# Nanobody mutations against a Burkholderiales S4 domain protein

This site on the RNA-binding S4 domain-containing protein from Burkholderiales mixes nonpolar side chains with exposed backbone and charged groups. A binder has to cover the greasy parts without leaving polar atoms cut off from both water and a partner. All structures and outcomes here are model predictions, and none comes from an experiment.

Target: MEKENVRIDKWLWAARFFKTRSLAQDAVERGRVRIGGEPVKPARAVKMNDRIMIDNGSDRWEVIVAAISGSRGPAPVARTLYFETDESIARRENDKAARRLYPEPSMDIKGRPTKRDRRAMERVGEE

Starting nanobody (VHH): QVQLQESGGGLVQAGGSLRLSCAASGYTDIFNLMAWYRQAPGKEREFVAAINTGDLTKYADSVKGRFTISRDNAKNTVYLQMNSLKPEDTAVYYCAAYSFSSGDASEYWGQGTQVTVSS

Backbone model:
């Protein structure tokens, strides 16, 4: 097995929690990424089975590191880098259900004009 | 050339048990993650269980408490022990393996094995 020392900011980017390395590093520096309830430094090496809390601005995630990689593959492969905890999944599903009761037009971009594409939702895969 | 081969599927009565195996050949390291998926007729493929190089496992809610994933790293083999089977478990079961070495992420799939659970 390859011995690998991957920084948490790089791992977060590889797992697609942040679009760029710089965004991941910034989120860590601002205390939006925690292990054991404590903020970490961007250079902290990721370990197997680390439990990481991640606030990416839109959602709060709690995940367990399932694999260590600094390579950013396609989204389905990137999702294999972690297992989301049941508590985290439930919390996000509850938030999603609440939004269905009070939908926000900005979350449904199918009829909205401020961008350049139409009408297959092209901005969708970038959150 | 990496190949994954599932075995152990078959026909079983509801309440029965089966043990699936998936053996990898052509890979000289240990996969970072191995997993089982299933696909029933007319449905999309769904996640069943996964296991990393250590003890960490993840199960779909529909199989928790009934299925157990395990692996034998010396044989590059993953197993799925399926107990208390229900007709709803009827599907083709696929093995998947993931490697994240050499700066690339690689995904491998088996051909699938049929599991049929009758009333």
């Amino acid at each position: 097995m390859e011995k690998e020392n991957v920084r948490i900011d790089k791992w977060l980017w590889a797992a697609r929690f942040f679009k760029t390395r710089s965004l991941a590093q910034d989120a860590v520096e601002r205390g939006r990424v925690r292990i054991g309830g404590e903020p970490v430094k961007p250079a902290r090496a990721v370990k197997m089975n680390d439990r990481i809390m991640i606030d990416n601005g839109s959602d709060r995630w709690e995940v367990i590191v399932a694999a260590i990689s600094g390579s950013r593959g396609p989204a389905p492969v990137a999702r294999t880098l972690y297992f989301e905890t049941d508590e985290s999944i439930a919390r996000r599903e509850n938030d999603k259900a609440a939004r269905r009761l009070y939908p926000e037009p900005s979350m449904d971009i199918k009829g909205r004009p401020t961008k350049r594409d139409r009408r297959a939702m092209e901005r969708v895969g970038e959150e | 050339q990496v190949q994954l081969q599932e075995s152990g599927g078959g026909l079983v009565q509801a309440g029965g048990s089966l043990r699936l195996s998936c053996a990898a050949s052509g890979y000289t390291d240990i996969f970072n993650l191995m997993a089982w998926y299933r696909q029933a007729p007319g449905k999309e493929r769904e996640f069943v269980a996964a296991i990393n190089t250590g003890d960490l496992t993840k199960y779909a809610d529909s199989v928790k408490g009934r299925f157990t994933i395990s692996r034998d790293n010396a044989k590059n083999t993953v197993y799925l022990q399926m107990n208390s089977l229900k007709p709803e478990d009827t599907a083709v079961y696929y093995c998947a393996a993931y490697s994240f070495s050499s700066g690339d992420a690689s995904e491998y799939w088996g051909q699938g094995t049929q599991v049929t659970v009758s009333s």

Numbering is sequential along each chain and follows no antibody scheme. Each round mutates the parent, the best design so far.

## Glycine in place of Asn52

In CDR2, Asn52 rests against target Met48 and hydrogen-bonds to the backbone of target Ala66. With glycine here, predicted affinity falls, and the parent stays. The variant cannot be placed reliably, possibly because glycine gives up the hydrogen bond and loosens the loop.

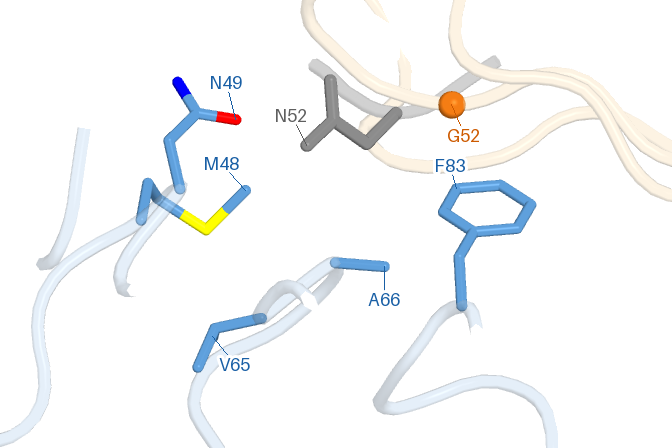
Glycine (orange) in place of Asn52 (gray), with target Met48, Asn49, Val65, Ala66 and Phe83 in blue. These views use one predicted model apiece and draw its polar contacts as dashes; some don't hold up in repeat predictions, and the text doesn't count them.

## Aspartate in place of Asn32

Asn32 of CDR1 only grazes target Ala66 and Ala67. The aspartate variant is far superior by the score and becomes the parent. The binder shifts on the target, while Asp32 just brushes target Ala67. That contact does not explain the gain, though the added charge may favor the new placement.

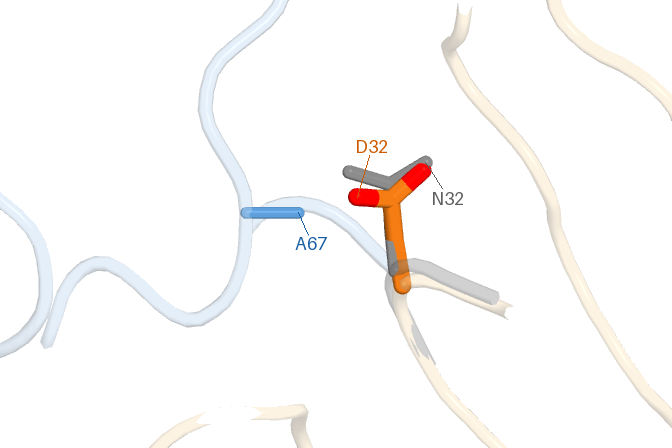
Aspartate in place of Asn32, beside target Ala67.

## Asparagine in place of Phe100

The ring of Phe100, in CDR3, lies against target Ala67, Ser69, Val77 and Leu81. Predicted affinity falls sharply with asparagine, so phenylalanine stays. No dependable bound arrangement emerges; a small polar amide is probably a poor cover for this largely nonpolar patch.

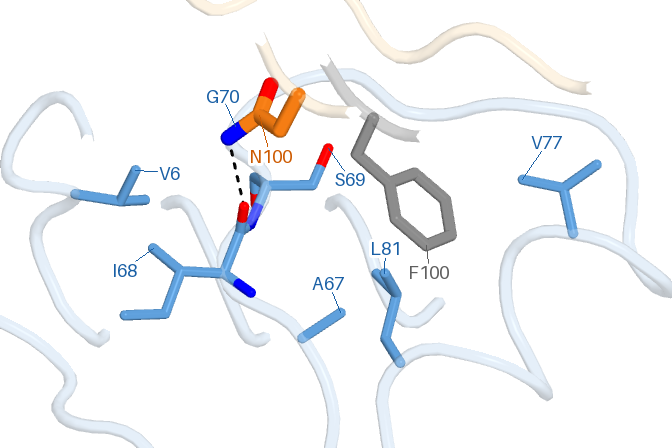
Asparagine in place of Phe100, with target residues including Ala67, Ser69, Val77 and Leu81.

## Tyrosine in place of Leu33

Leu33 in CDR1 sits against target Thr80 and Phe83. Tyrosine proves far inferior by the score and is dropped. The modelled complex becomes uncertain, perhaps because a long ring tipped with a hydroxyl does not fit the space that leucine occupies.

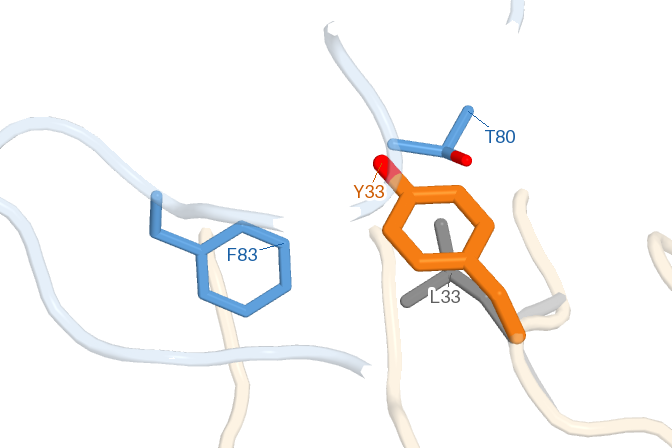
Tyrosine in place of Leu33, near target Thr80 and Phe83.

## Phenylalanine in place of Tyr98

This mutation removes the hydroxyl from Tyr98, a CDR3 residue touching target Thr80. Predicted affinity falls, and the parent keeps tyrosine. Phe98 still meets the same threonine, so the contacts leave the loss unexplained. The hydroxyl may suit partly polar surroundings.

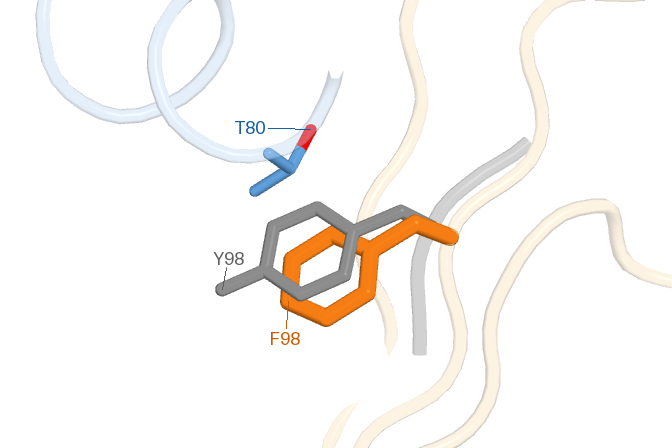
Phenylalanine in place of Tyr98, next to target Thr80.

## Tyrosine in place of Leu56

From CDR2, Leu56 contacts target Ile64 and Phe83. Tyrosine leaves predicted affinity about level and is not carried forward. It keeps both contacts. Binder Asn52 also gains contact with target Ala66 and a hydrogen bond to the backbone of target Val65, while the backbone of binder Gly54 bonds to target Asn49. These additions may only repay the cost of taking polar groups out of water.

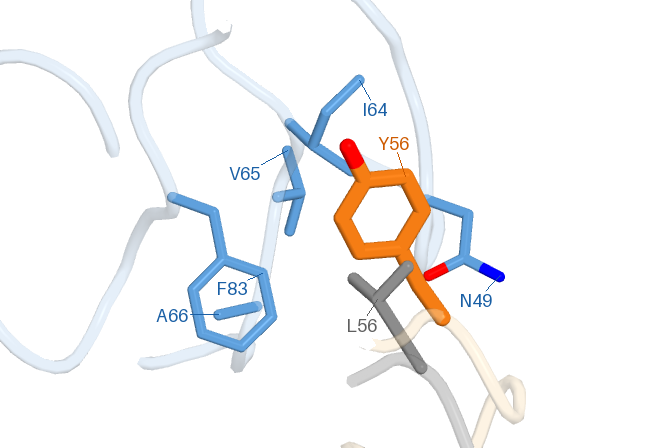
Tyrosine in place of Leu56, with target Asn49, Ile64, Val65, Ala66 and Phe83.

## Leucine in place of Phe100

Leucine offers a smaller nonpolar group where Phe100 covers target Ala67, Ser69, Val77 and Leu81. By the score it is far inferior, and the parent is unchanged. The variant has no trustworthy placement. Together with the asparagine result, this suggests that the patch needs the breadth or flatness of the ring as well as its greasiness.

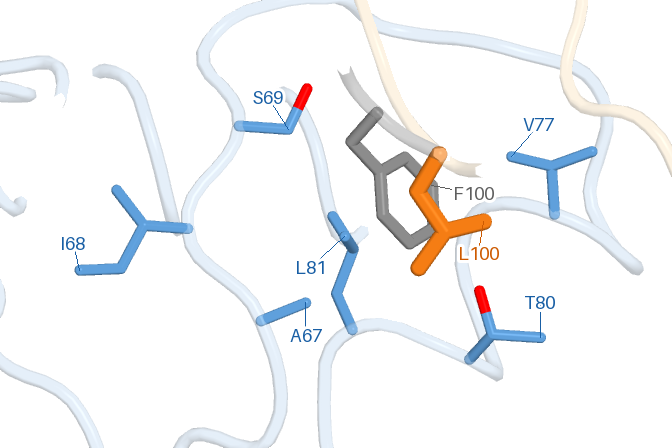
Leucine in place of Phe100, with target Ala67, Ile68, Ser69, Val77, Thr80 and Leu81.

## Isoleucine in place of Leu56

Here Leu56, which leans on target Ile64 and Phe83, becomes an isomer that branches nearer the backbone. Predicted affinity falls, so leucine remains. Ile56 keeps target Phe83 but trades target Ile64 for Asn49, and a polar amide is probably a poorer partner for a hydrocarbon side chain.

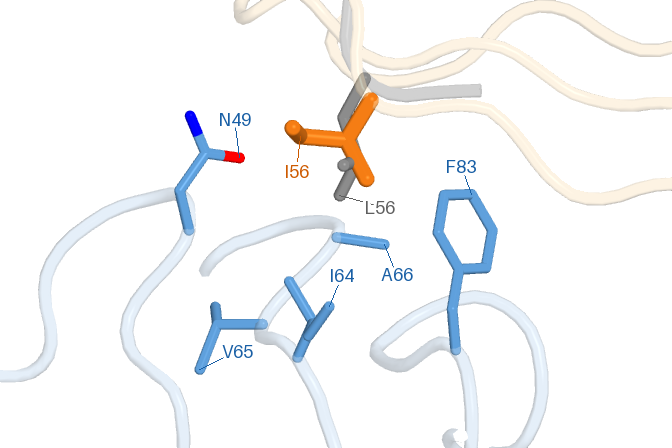
Isoleucine in place of Leu56, among target Asn49, Ile64, Val65, Ala66 and Phe83.

## Phenylalanine in place of Asp32

The parent's Asp32 makes only glancing contact with target Ala67. Phenylalanine brings a steep fall in predicted affinity and is discarded. Its contacts cannot be assigned with confidence. Since aspartate outranks both this ring and the similarly sized asparagine, negative charge may be what matters here.

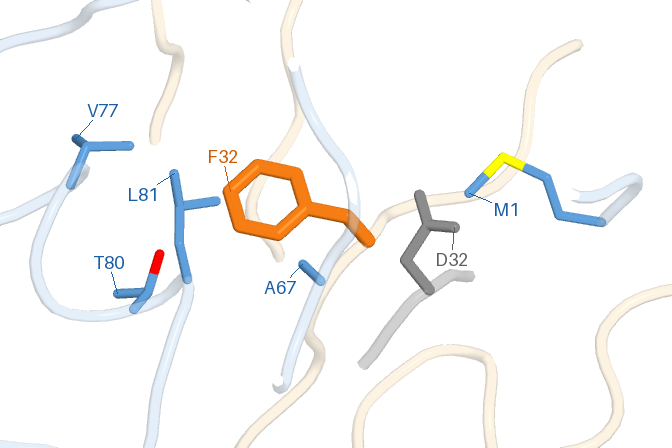
Phenylalanine in place of Asp32, with target Met1, Ala67, Val77, Thr80 and Leu81.

## Isoleucine in place of Leu33

This round moves the branch point of Leu33, which contacts target Thr80 and Phe83. Predicted affinity rises greatly, and the variant, carrying Asp32 and Ile33, becomes the parent. Ile33 keeps both partners and also reaches target Ala66 and Ala67. Binder Asn52 and Leu56 now meet target Ala66, and binder Tyr98 meets target Val77. Branching near the backbone seems to fill space beside the two alanines and let all three loops settle more closely.

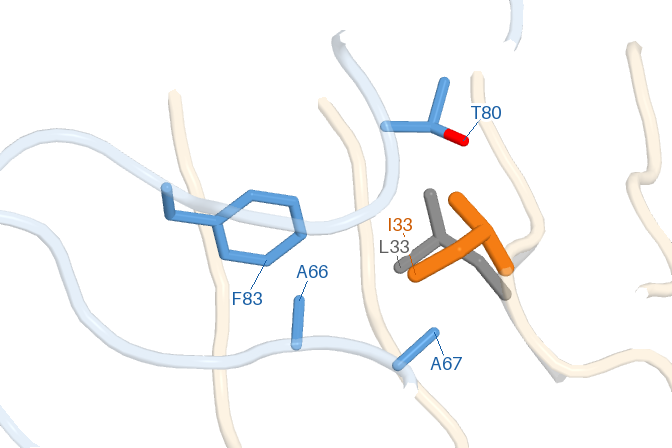
Isoleucine in place of Leu33, with target Ala66, Ala67, Thr80 and Phe83.

## Tyrosine in place of Gly103

Gly103 in CDR3 hydrogen-bonds through its backbone to target Ser71. The tyrosine variant is far inferior by the score, so glycine stays. Tyr103 finds no lasting target contact, the binder shifts, and binder Lys58 loses its salt bridge to target Asp86. The loop may depend on glycine's small size or backbone freedom.

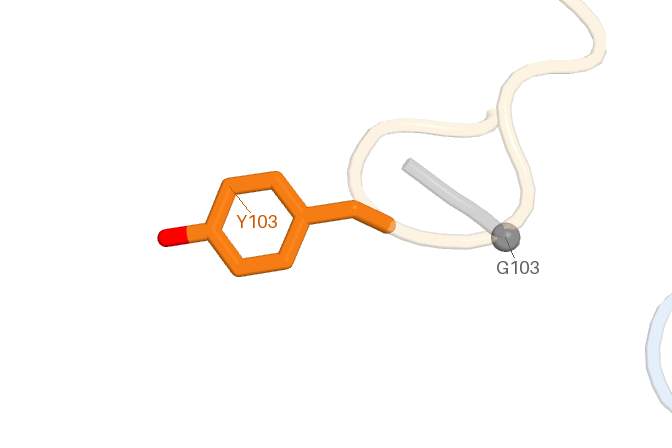
Tyrosine in place of Gly103, with the old binder overlaid on the new pose and no target residue near enough to draw.

## Glutamine in place of Ile33

Ile33 nestles among target Ala66, Ala67, Thr80 and Phe83. With glutamine, predicted affinity falls a long way, and the parent stands. No well-defined complex is predicted. A likely cause is the cost of burying a flexible, polar side chain among mostly nonpolar groups.

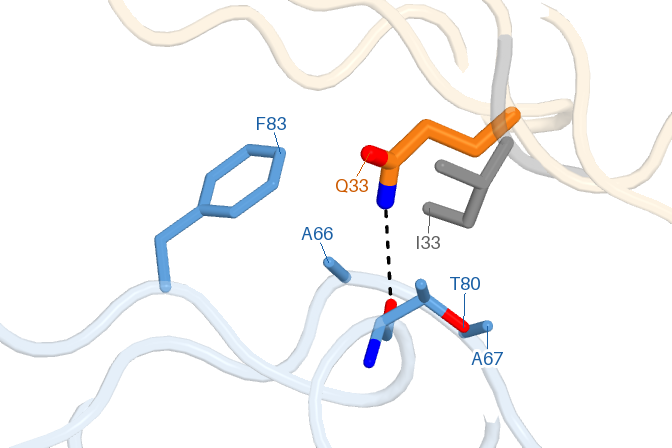
Glutamine in place of Ile33, near target Ala66, Ala67, Thr80 and Phe83.

## Methionine in place of Ile30

Ile30 of CDR1 scarcely reaches target Met1. Methionine is about equal by the score and is not adopted. Met30 has no consistent partner on the target, which suggests that this position lies at the margin of the interface.

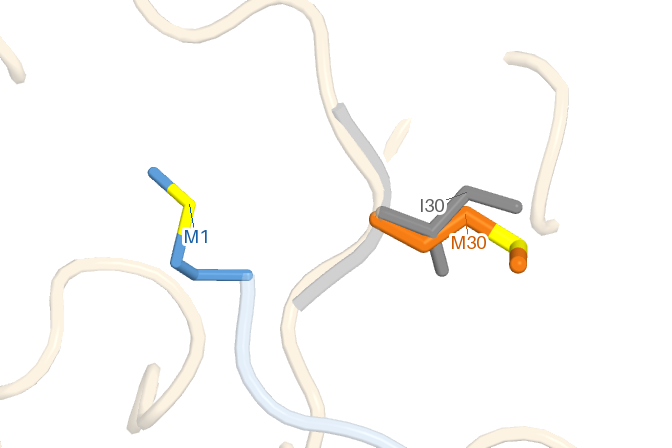
Methionine in place of Ile30, with target Met1.

## Alanine in place of Ile33

Alanine leaves just a methyl group where Ile33 touches target Ala66, Ala67, Thr80 and Phe83. The result is far inferior by the score, and isoleucine is retained. The binder's position becomes uncertain. Alanine is probably too short to span the patch, just as tyrosine seems too large and glutamine too polar.

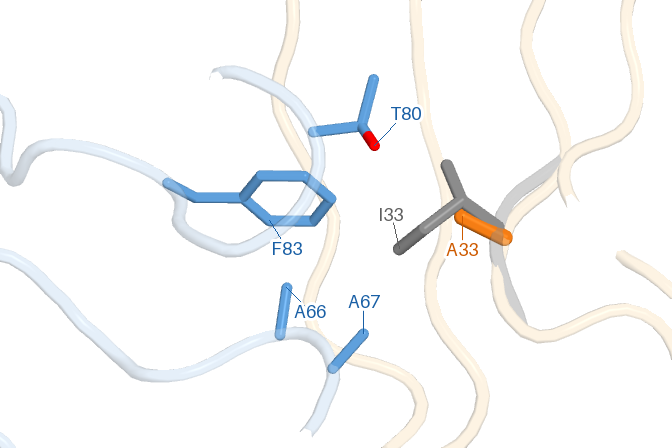
Alanine in place of Ile33, overlaid on the parent's pose, with target Ala66, Ala67, Thr80 and Phe83.

## Serine in place of Asp104

In CDR3, Asp104 lightly brushes target Ser71. Predicted affinity holds roughly steady with serine, and the parent is kept. Ser104 forms a backbone hydrogen bond to target Ser71, which may be worth little more than the bond to water it would replace.

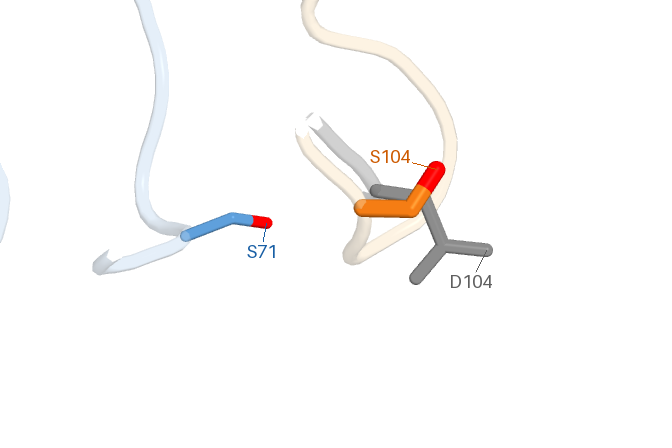
Serine in place of Asp104, beside target Ser71.

## The best design: aspartate in place of Asn32, isoleucine in place of Leu33

The top-ranked variant carries these two mutations. It is far superior to the start by the score, and its interface is predicted with confidence.

Final sequence: QVQLQESGGGLVQAGGSLRLSCAASGYTDIFDIMAWYRQAPGKEREFVAAINTGDLTKYADSVKGRFTISRDNAKNTVYLQMNSLKPEDTAVYYCAAYSFSSGDASEYWGQGTQVTVSS

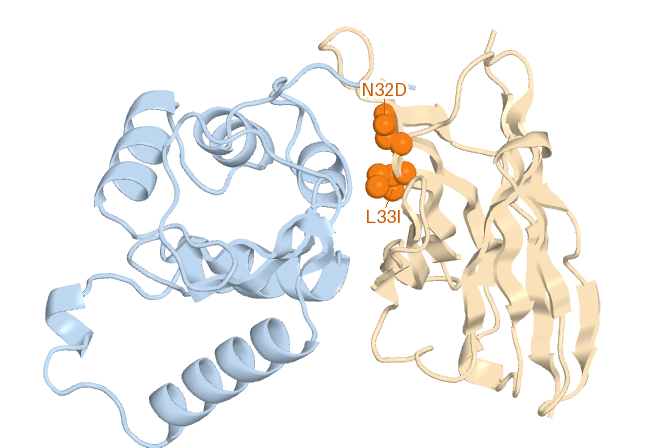
The whole final complex, with the target pale blue, the binder pale orange and binder Asp32 and Ile33 as orange spheres.

## What this target wants from a binder

The predictions favor a closely fitted nonpolar core. Binder position 33 does best with isoleucine, spanning target Ala66, Ala67, Thr80 and Phe83. Binder Phe100 supplies a broad ring over target Ala67, Ser69, Val77 and Leu81, and binder Tyr98 does better with its hydroxyl. At binder position 56, leucine or tyrosine reaches both target Ile64 and Phe83.

Around this core, the predictions favor Asn52 bonding to the target backbone, Gly103 beside target Ser71, and Asp32, which forms a salt bridge with target Lys3 in the final model. Binder Lys58 and Lys64 pair with target Asp86, although no round mutates them. Binder positions 30 and 104 each tolerate the one alternative tried.

The binder mutations to avoid, by these predictions, are bulky rings at 32, 33 or 103, a tiny or polar residue at 33, glycine at 52, isoleucine at 56 and loss of the ring at 100.